The target is a MIP18 family-like domain-containing protein from Chloroflexota.

Target sequence: MSIENAIADLTSRIQGASPDAVIRIKQRNSEEATIRVYAPADHESTIKEIVQPITLSLLTENDLDVQVLVYDIATSLPPEE

Starting antibody Fv, numbered sequentially along each chain: VH: QVQLVQSGAEVKKPGESVKVSCKASGYNIGDYPMHWVRQAPGQGLEWMGWIYEADKLAQYNEKFKGRVTITADKSTSTAYMELSSLRSEDTAVYYCARNSALKNYWGQGTTVTVSS VL: DIQMTQSPSSLSASVGDRVTITCKASQNILLGVAWYQQKPGKAPKLLISSASYLQSGVPSRFSGSGSGTDFTLTISSLQPEDFATYFCQQNYNDPWTFGQGTKVEIK

Modelled complex:
Amino acid sequence: MSIENAIADLTSRIQGASPDAVIRIKQRNSEEATIRVYAPADHESTIKEIVQPITLSLLTENDLDVQVLVYDIATSLPPEE
Amino acid sequence: QVQLVQSGAEVKKPGESVKVSCKASGYNIGDYPMHWVRQAPGQGLEWMGWIYEADKLAQYNEKFKGRVTITADKSTSTAYMELSSLRSEDTAVYYCARNSALKNYWGQGTTVTVSS
Amino acid sequence: DIQMTQSPSSLSASVGDRVTITCKASQNILLGVAWYQQKPGKAPKLLISSASYLQSGVPSRFSGSGSGTDFTLTISSLQPEDFATYFCQQNYNDPWTFGQGTKVEIK
């Protein structure tokens, strides 16, 4: 599995769990990426439950380090840079 | 060859502030979260907070209630942790760290001693 | 805050012994546990991430298991260089919290 496909799969699942979430992706190379999720605070645990098994599987089965960080959209969404 | 090098030991009095630096080499500090963790003598580890410079976002342990400020300067590849209104219980070794599931880098630690 | 209760607080064991250290989270943290080794005067060293993922360069005698609230670090055959303090840490929620540590002493 490529990291691009992993990011797309995770992004789709996160949007399903939190339709209004803002997602920012930083892909650093073919093996490392960070997905930053700005979502309502009460969606955080659901998002983590969906992504943790997947990110562990990506790590153990594909040597892909995809980190998902979840932030409260009400307090944390950054200005555009 | 990622390396995190911290500023030297500090001796402070109660009520003062301390600012510890952590210079990163071998990568751009804006690309990864940088964490700060401290350890009082003979004690366990205590997370202070983190910064992700790419998003201009910092998160703090509520225990410090606005006494801690974490910043980063991409132009100098240096992160900073400032702790104000120091108390004797703030005596500890302070570490910066870049951690991920695959890779884990820590600074050498900065001893801060707060004595009356 | 999520509390991490680590046991035992210390133990003595002989070279070659199997050592087991446990960590209990105050709530379900899924797989959000890391294990660290720390020697005196040194920064902590990550051994295991995500409950069971062994870090590069860490000997295979170290292993981690568990999910939810109960987690275990195992050293299958204790070596002299394993004399250290071991910490569990949850990274499921902010703030990160650590167990109080387990000091492993060689008999």

All structures and effects on binding described here come from computation, not experiment.

The first step pairs heavy-chain A54R with light-chain Y92S. The alanine has no lasting contact, while the tyrosine lies against target Lys48 and Gln52, with a backbone hydrogen bond to Lys48. The pair comes out behind in the prediction, so the starting design remains the incumbent. Serine hardly reaches either residue, arginine sits near positively charged target Lys26 and Arg36, and heavy-chain Asp31 loses its salt bridge to Lys26. Repulsion and lost contact may both contribute.

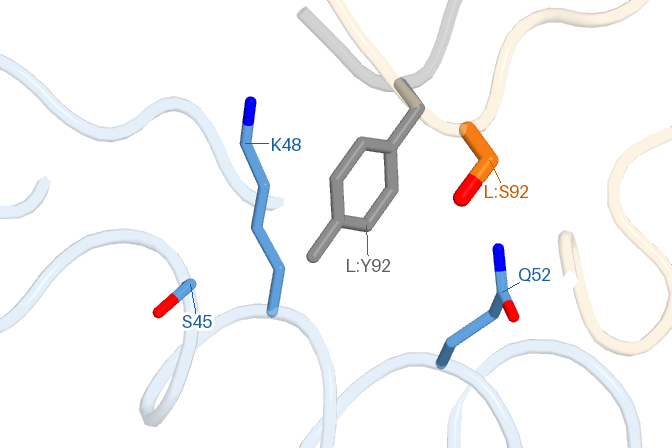
Light-chain Y92S by target Lys48 and Gln52, with the old side chain gray, the new one orange and target residues blue. Here and below, any dashes link polar atoms that lie close in one sampled model; some don't hold up in repeat predictions, and the text doesn't count them.

Next, heavy-chain Y52P replaces a ring resting on target Arg36, and light-chain N93I replaces an amide hydrogen-bonded to target Lys48. The prediction barely moves, and the incumbent stays. Both new residues only graze the target. Heavy-chain Glu53 takes over the Arg36 salt bridge from heavy-chain Asp55, which may compensate.

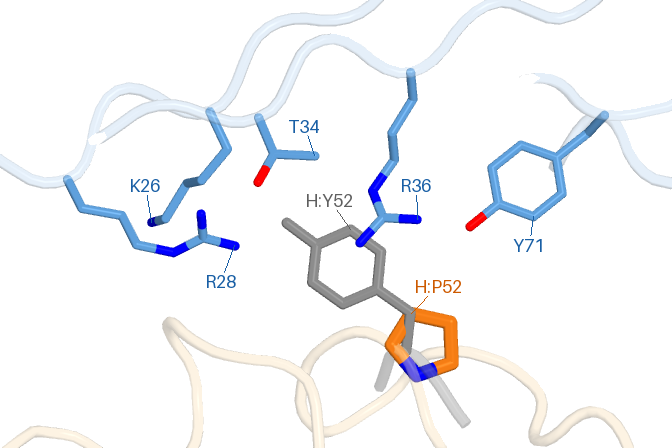
Heavy-chain Y52P with target Arg36 and Tyr71.

Light-chain L31R and Y92H follow. The leucine touches target Leu56 and makes a backbone hydrogen bond to target Gln52; the tyrosine meets target Lys48 and Gln52. The swaps are predicted to be harmless but are not kept. Arginine still covers Leu56, and both positions retain their backbone hydrogen bonds, perhaps explaining the tolerance.

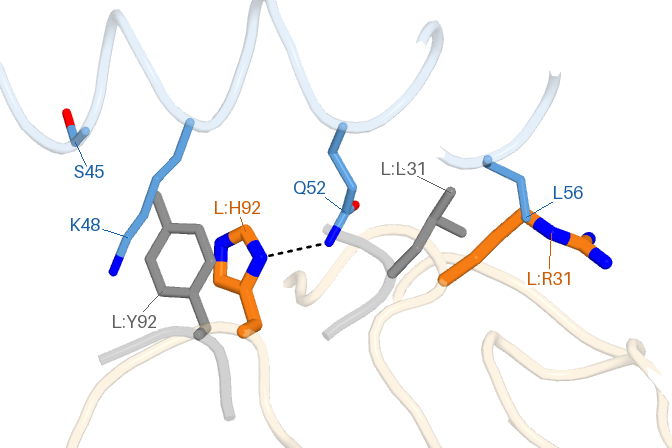
Light-chain L31R and Y92H with target Lys48, Gln52 and Leu56.

Heavy-chain D31E and Y32S alter two residues touching target Arg28. The aspartate also salt-bridges target Lys26, and the tyrosine hydrogen-bonds to target Glu32. This step comes out about level in the prediction and is set aside. Glutamate holds Arg28 without the Lys26 bridge, and serine makes little contact. A new salt bridge from heavy-chain Arg98 to Glu32 may offset the losses, despite the like charge of Arg28 nearby.

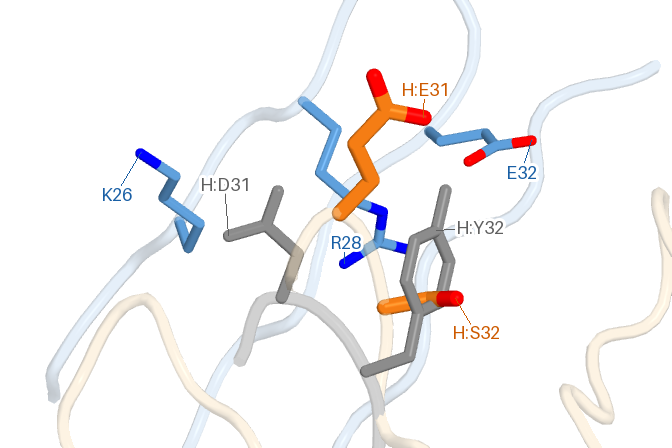
Heavy-chain D31E and Y32S with target Lys26, Arg28 and Glu32.

In heavy-chain D55E and L57M, the original aspartate salt-bridges target Arg36 and hydrogen-bonds to target Tyr38, while the leucine touches target Tyr71 and Ser76. Predicted binding is essentially unchanged, and the incumbent stands. Both replacements simply rest on Arg36, suggesting that those particular polar bonds are dispensable here.

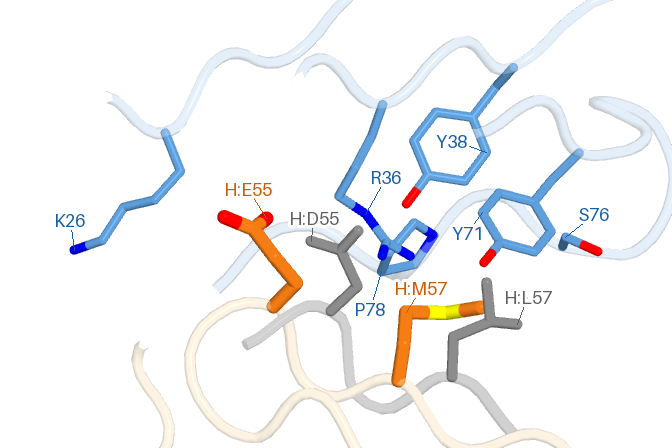
Heavy-chain D55E and L57M with target Arg36, Tyr38 and Tyr71.

Heavy-chain D55E returns alongside heavy-chain Y32R, changing the aspartate at target Arg36 and the tyrosine at target Arg28 and Glu32. The combination is predicted to be harmful and is dropped. Neither new residue can be placed reliably, so contacts offer no explanation. Since D55E is tolerated in the previous step, suspicion falls on the arginine.

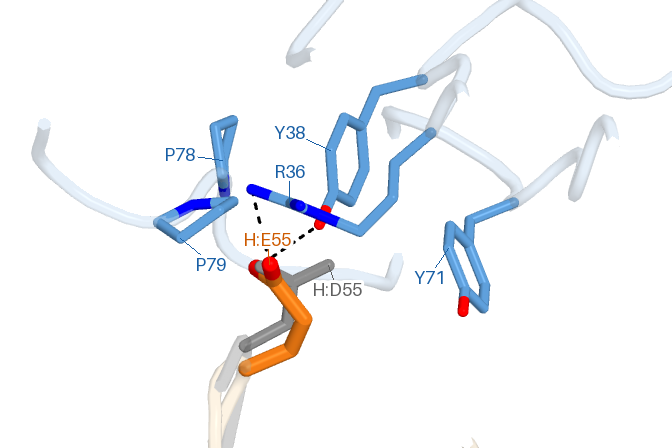
Heavy-chain D55E with target Arg36, Tyr38 and Tyr71.

In CDR-H3, heavy-chain S100T and A101L change a serine hydrogen-bonded to target Asp65 and an alanine touching target Leu59. They come out ahead in the prediction and enter the incumbent. Threonine keeps the bond, leucine lies against Leu59, and heavy-chain Leu101 and Leu102 both gain backbone hydrogen bonds to Asp65. Together, the bulkier residues may seat the loop more snugly.

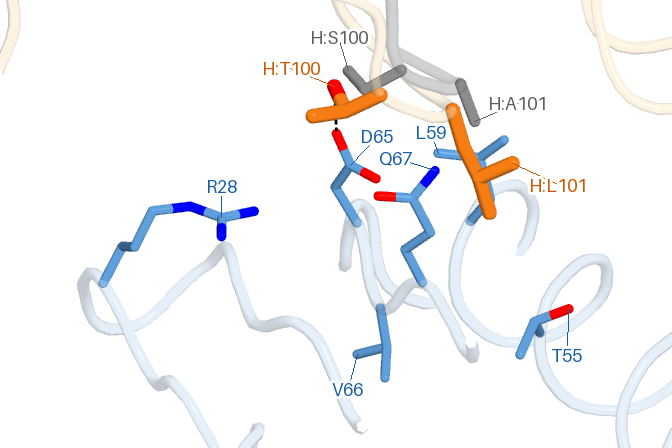
Heavy-chain S100T and A101L with target Leu59, Asp65 and Gln67.

Heavy-chain L102K, tried alone, replaces a leucine that touches target Asp65 and bonds to it through the backbone. The swap is predicted to be helpful and is carried forward. Lysine preserves those contacts, leans on target Leu59 and forms a salt bridge with target Asp63. Its hydrocarbon stem probably does leucine's job while its positive tip complements this acidic loop.

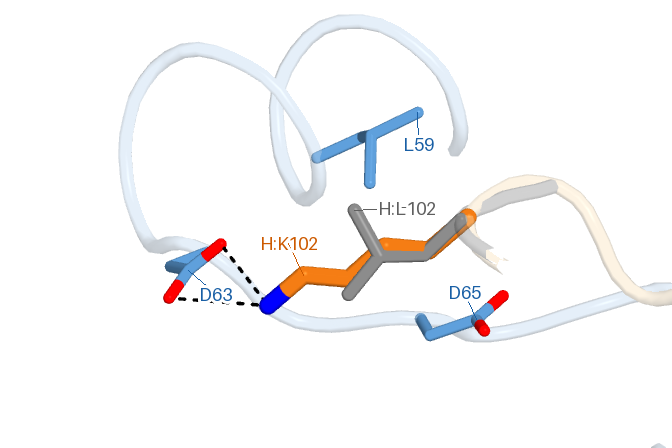
Heavy-chain L102K with target Leu59, Asp63 and Asp65.

Heavy-chain Y52R and light-chain Y53D exchange two tyrosines for charged residues. The first ring rests on target Arg36, the second on target Leu59 and Thr60. This design comes out far behind in the prediction and is discarded. Arginine shifts to target Tyr71, and aspartate stays against Leu59 and Thr60. A positive charge near Arg36 and a carboxylate shielded from water by leucine are both plausible costs.

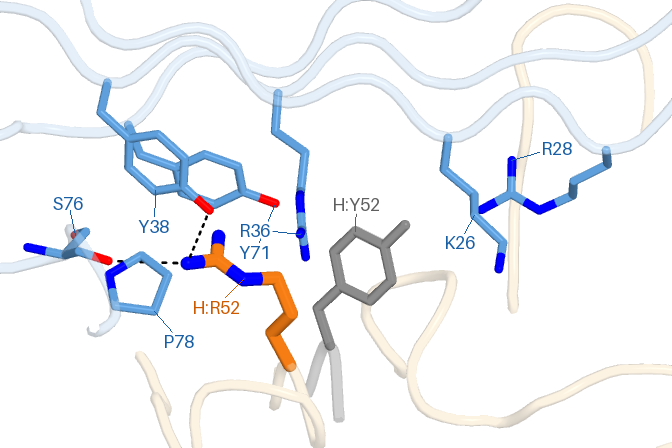
Heavy-chain Y52R with target Arg36, Tyr38 and Tyr71.

Light-chain L31I and G32S both face target Gln52, which the leucine holds by packing and a backbone hydrogen bond and the glycine scarcely reaches. The prediction puts the pair ahead, making it the incumbent. Isoleucine keeps those contacts and also touches target Leu56, while serine adds a hydrogen bond to Gln52. Either could improve the fit against this helix.

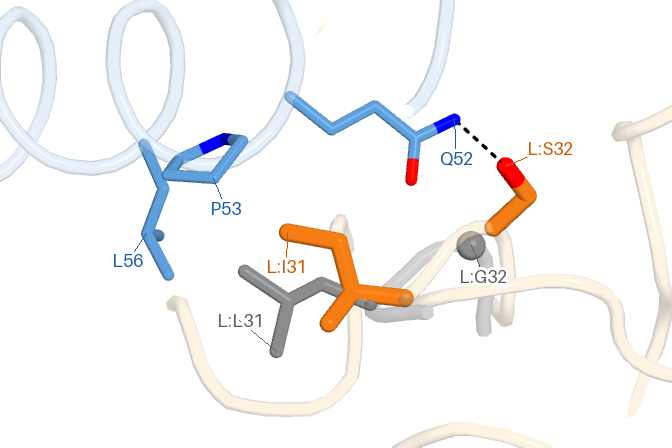
Light-chain L31I and G32S with target Gln52, Pro53 and Leu56.

Heavy-chain Y32W and K102N replace the tyrosine at target Arg28 and Glu32 and the lysine bridging to target Asp63. Predicted to be harmful, they are left out. Tryptophan keeps only Arg28, and asparagine retains target Leu59 and Asp65 without the salt bridge. Losing contact with both acidic residues is the likely cause.

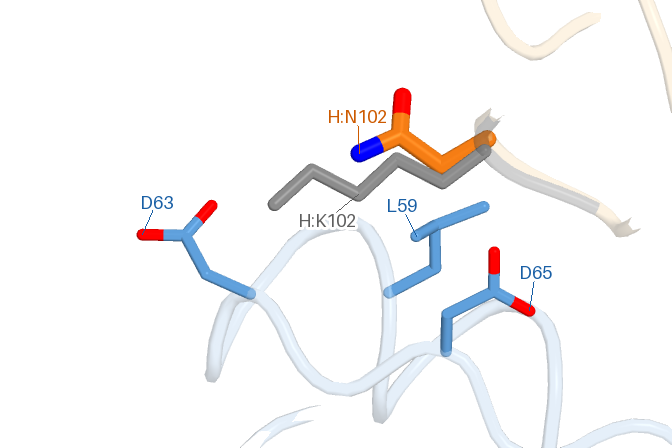
Heavy-chain K102N with target Leu59, Asp63 and Asp65.

Light-chain L30W and S52L enlarge a leucine spanning target Lys48, Glu49 and Gln52 and a serine that just brushes target Leu56. The step falls behind in the prediction, and the incumbent holds. The new leucine settles on Leu56, but tryptophan touches only Glu49, so its broad ring may fit the helix less well.

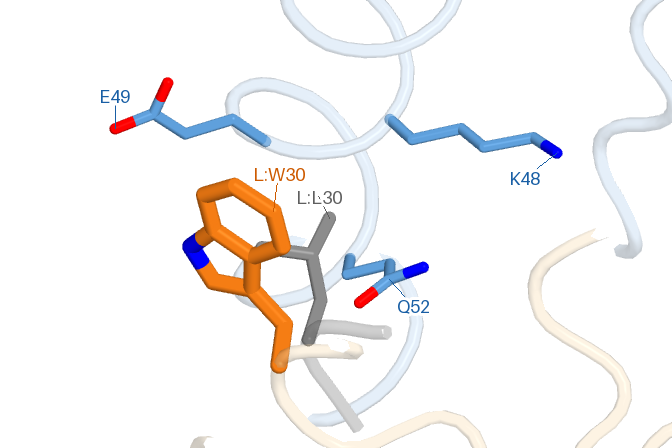
Light-chain L30W with target Lys48, Glu49 and Gln52.

Light-chain Q55L and D94N change two residues with no persistent target contact. They are predicted to be helpful and join the incumbent. Neither replacement engages the target, although heavy-chain Asp55 switches its hydrogen bond from target Tyr38 to Tyr71. The contacts do not explain the gain.

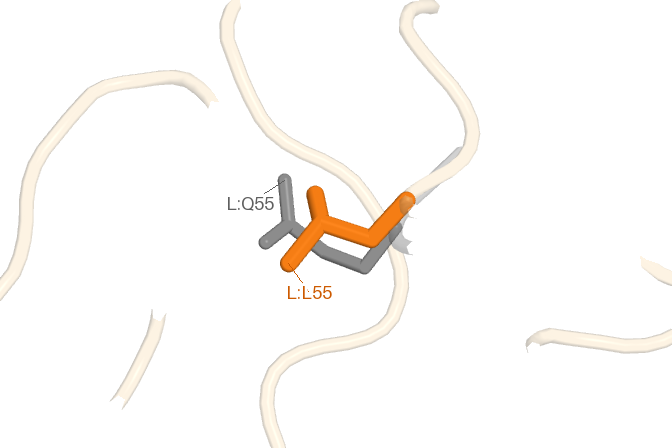
Light-chain Q55L, with no target residue near enough to draw.

Heavy-chain K102L and light-chain S32N replace the lysine paired with target Asp63 and the serine bonded to target Gln52. The prediction leaves this design far behind, and it is rejected. Asparagine still bonds to Gln52, but leucine loses all contact with Asp63. That loss probably matters, given the earlier gain from lysine alone, though asparagine may add to the cost.

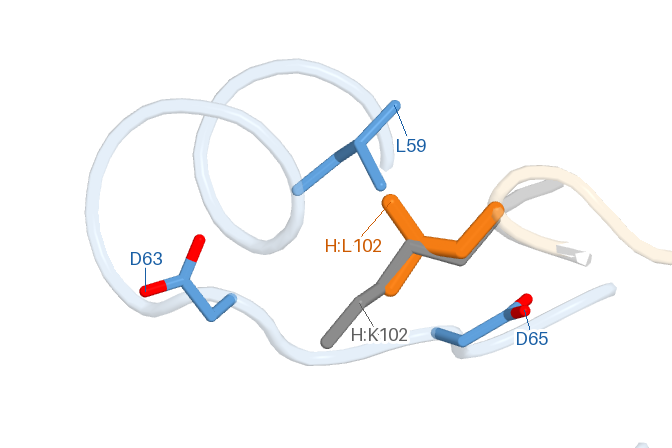
Heavy-chain K102L with target Leu59, Asp63 and Asp65.

Heavy-chain D55L removes an aspartate that now salt-bridges target Arg36 and hydrogen-bonds to target Tyr71. This single swap is predicted to be very harmful and is not adopted. Leucine merely lies against Arg36. Earlier steps tolerate losing the salt bridge while an acid remains here, so negative charge or polarity may matter more than any one bond.

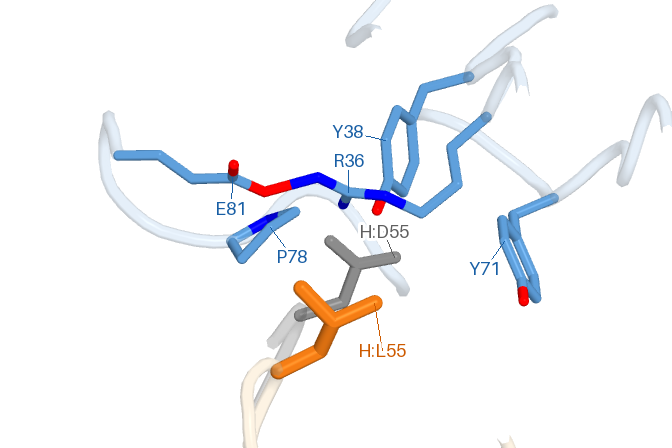
Heavy-chain D55L with target Arg36, Tyr38 and Tyr71.

The best design carries heavy-chain S100T, A101L and L102K with light-chain L31I, G32S, Q55L and D94N. It comes out far ahead of the start in the prediction, with a confidently modelled interface.

Final sequence: VH: QVQLVQSGAEVKKPGESVKVSCKASGYNIGDYPMHWVRQAPGQGLEWMGWIYEADKLAQYNEKFKGRVTITADKSTSTAYMELSSLRSEDTAVYYCARNTLKKNYWGQGTTVTVSS VL: DIQMTQSPSSLSASVGDRVTITCKASQNILISVAWYQQKPGKAPKLLISSASYLLSGVPSRFSGSGSGTDFTLTISSLQPEDFATYFCQQNYNNPWTFGQGTKVEIK

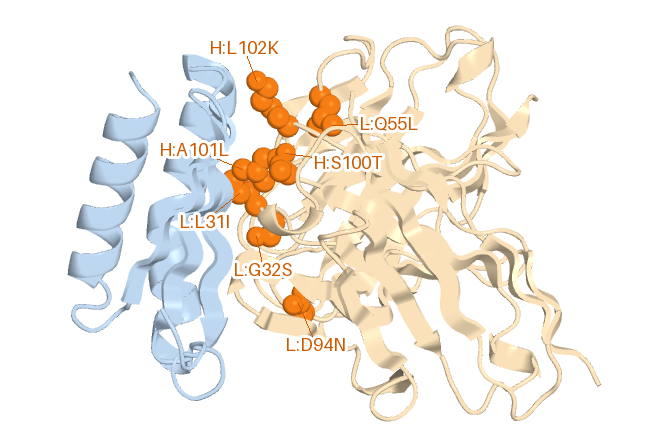
The final complex, with the target pale blue, the binder pale orange and side chains that differ from the start as orange spheres.

The predictions favor a binder that matches the target's local charges, most clearly with heavy-chain Lys102 at target Asp63 and an acid at heavy-chain position 55 beside target Arg36. They also favor pairing a small hydroxyl residue with an aliphatic one: heavy-chain Thr100 and Leu101 at target Asp65 and Leu59, and light-chain Ser32 and Ile31 at target Gln52 and Leu56. Light-chain Leu55 and Asn94 help together, for no evident reason.

Paired swaps more tentatively support keeping light-chain Leu30 and Tyr53 against the target helix, and a ring at light-chain position 92 by target Lys48. The predictions disfavor leucine at heavy-chain position 55, removal of the heavy-chain Lys102 charge, and the tested combinations that put arginine at heavy-chain positions 32, 52 or 54, near the target's basic Lys26, Arg28 and Arg36.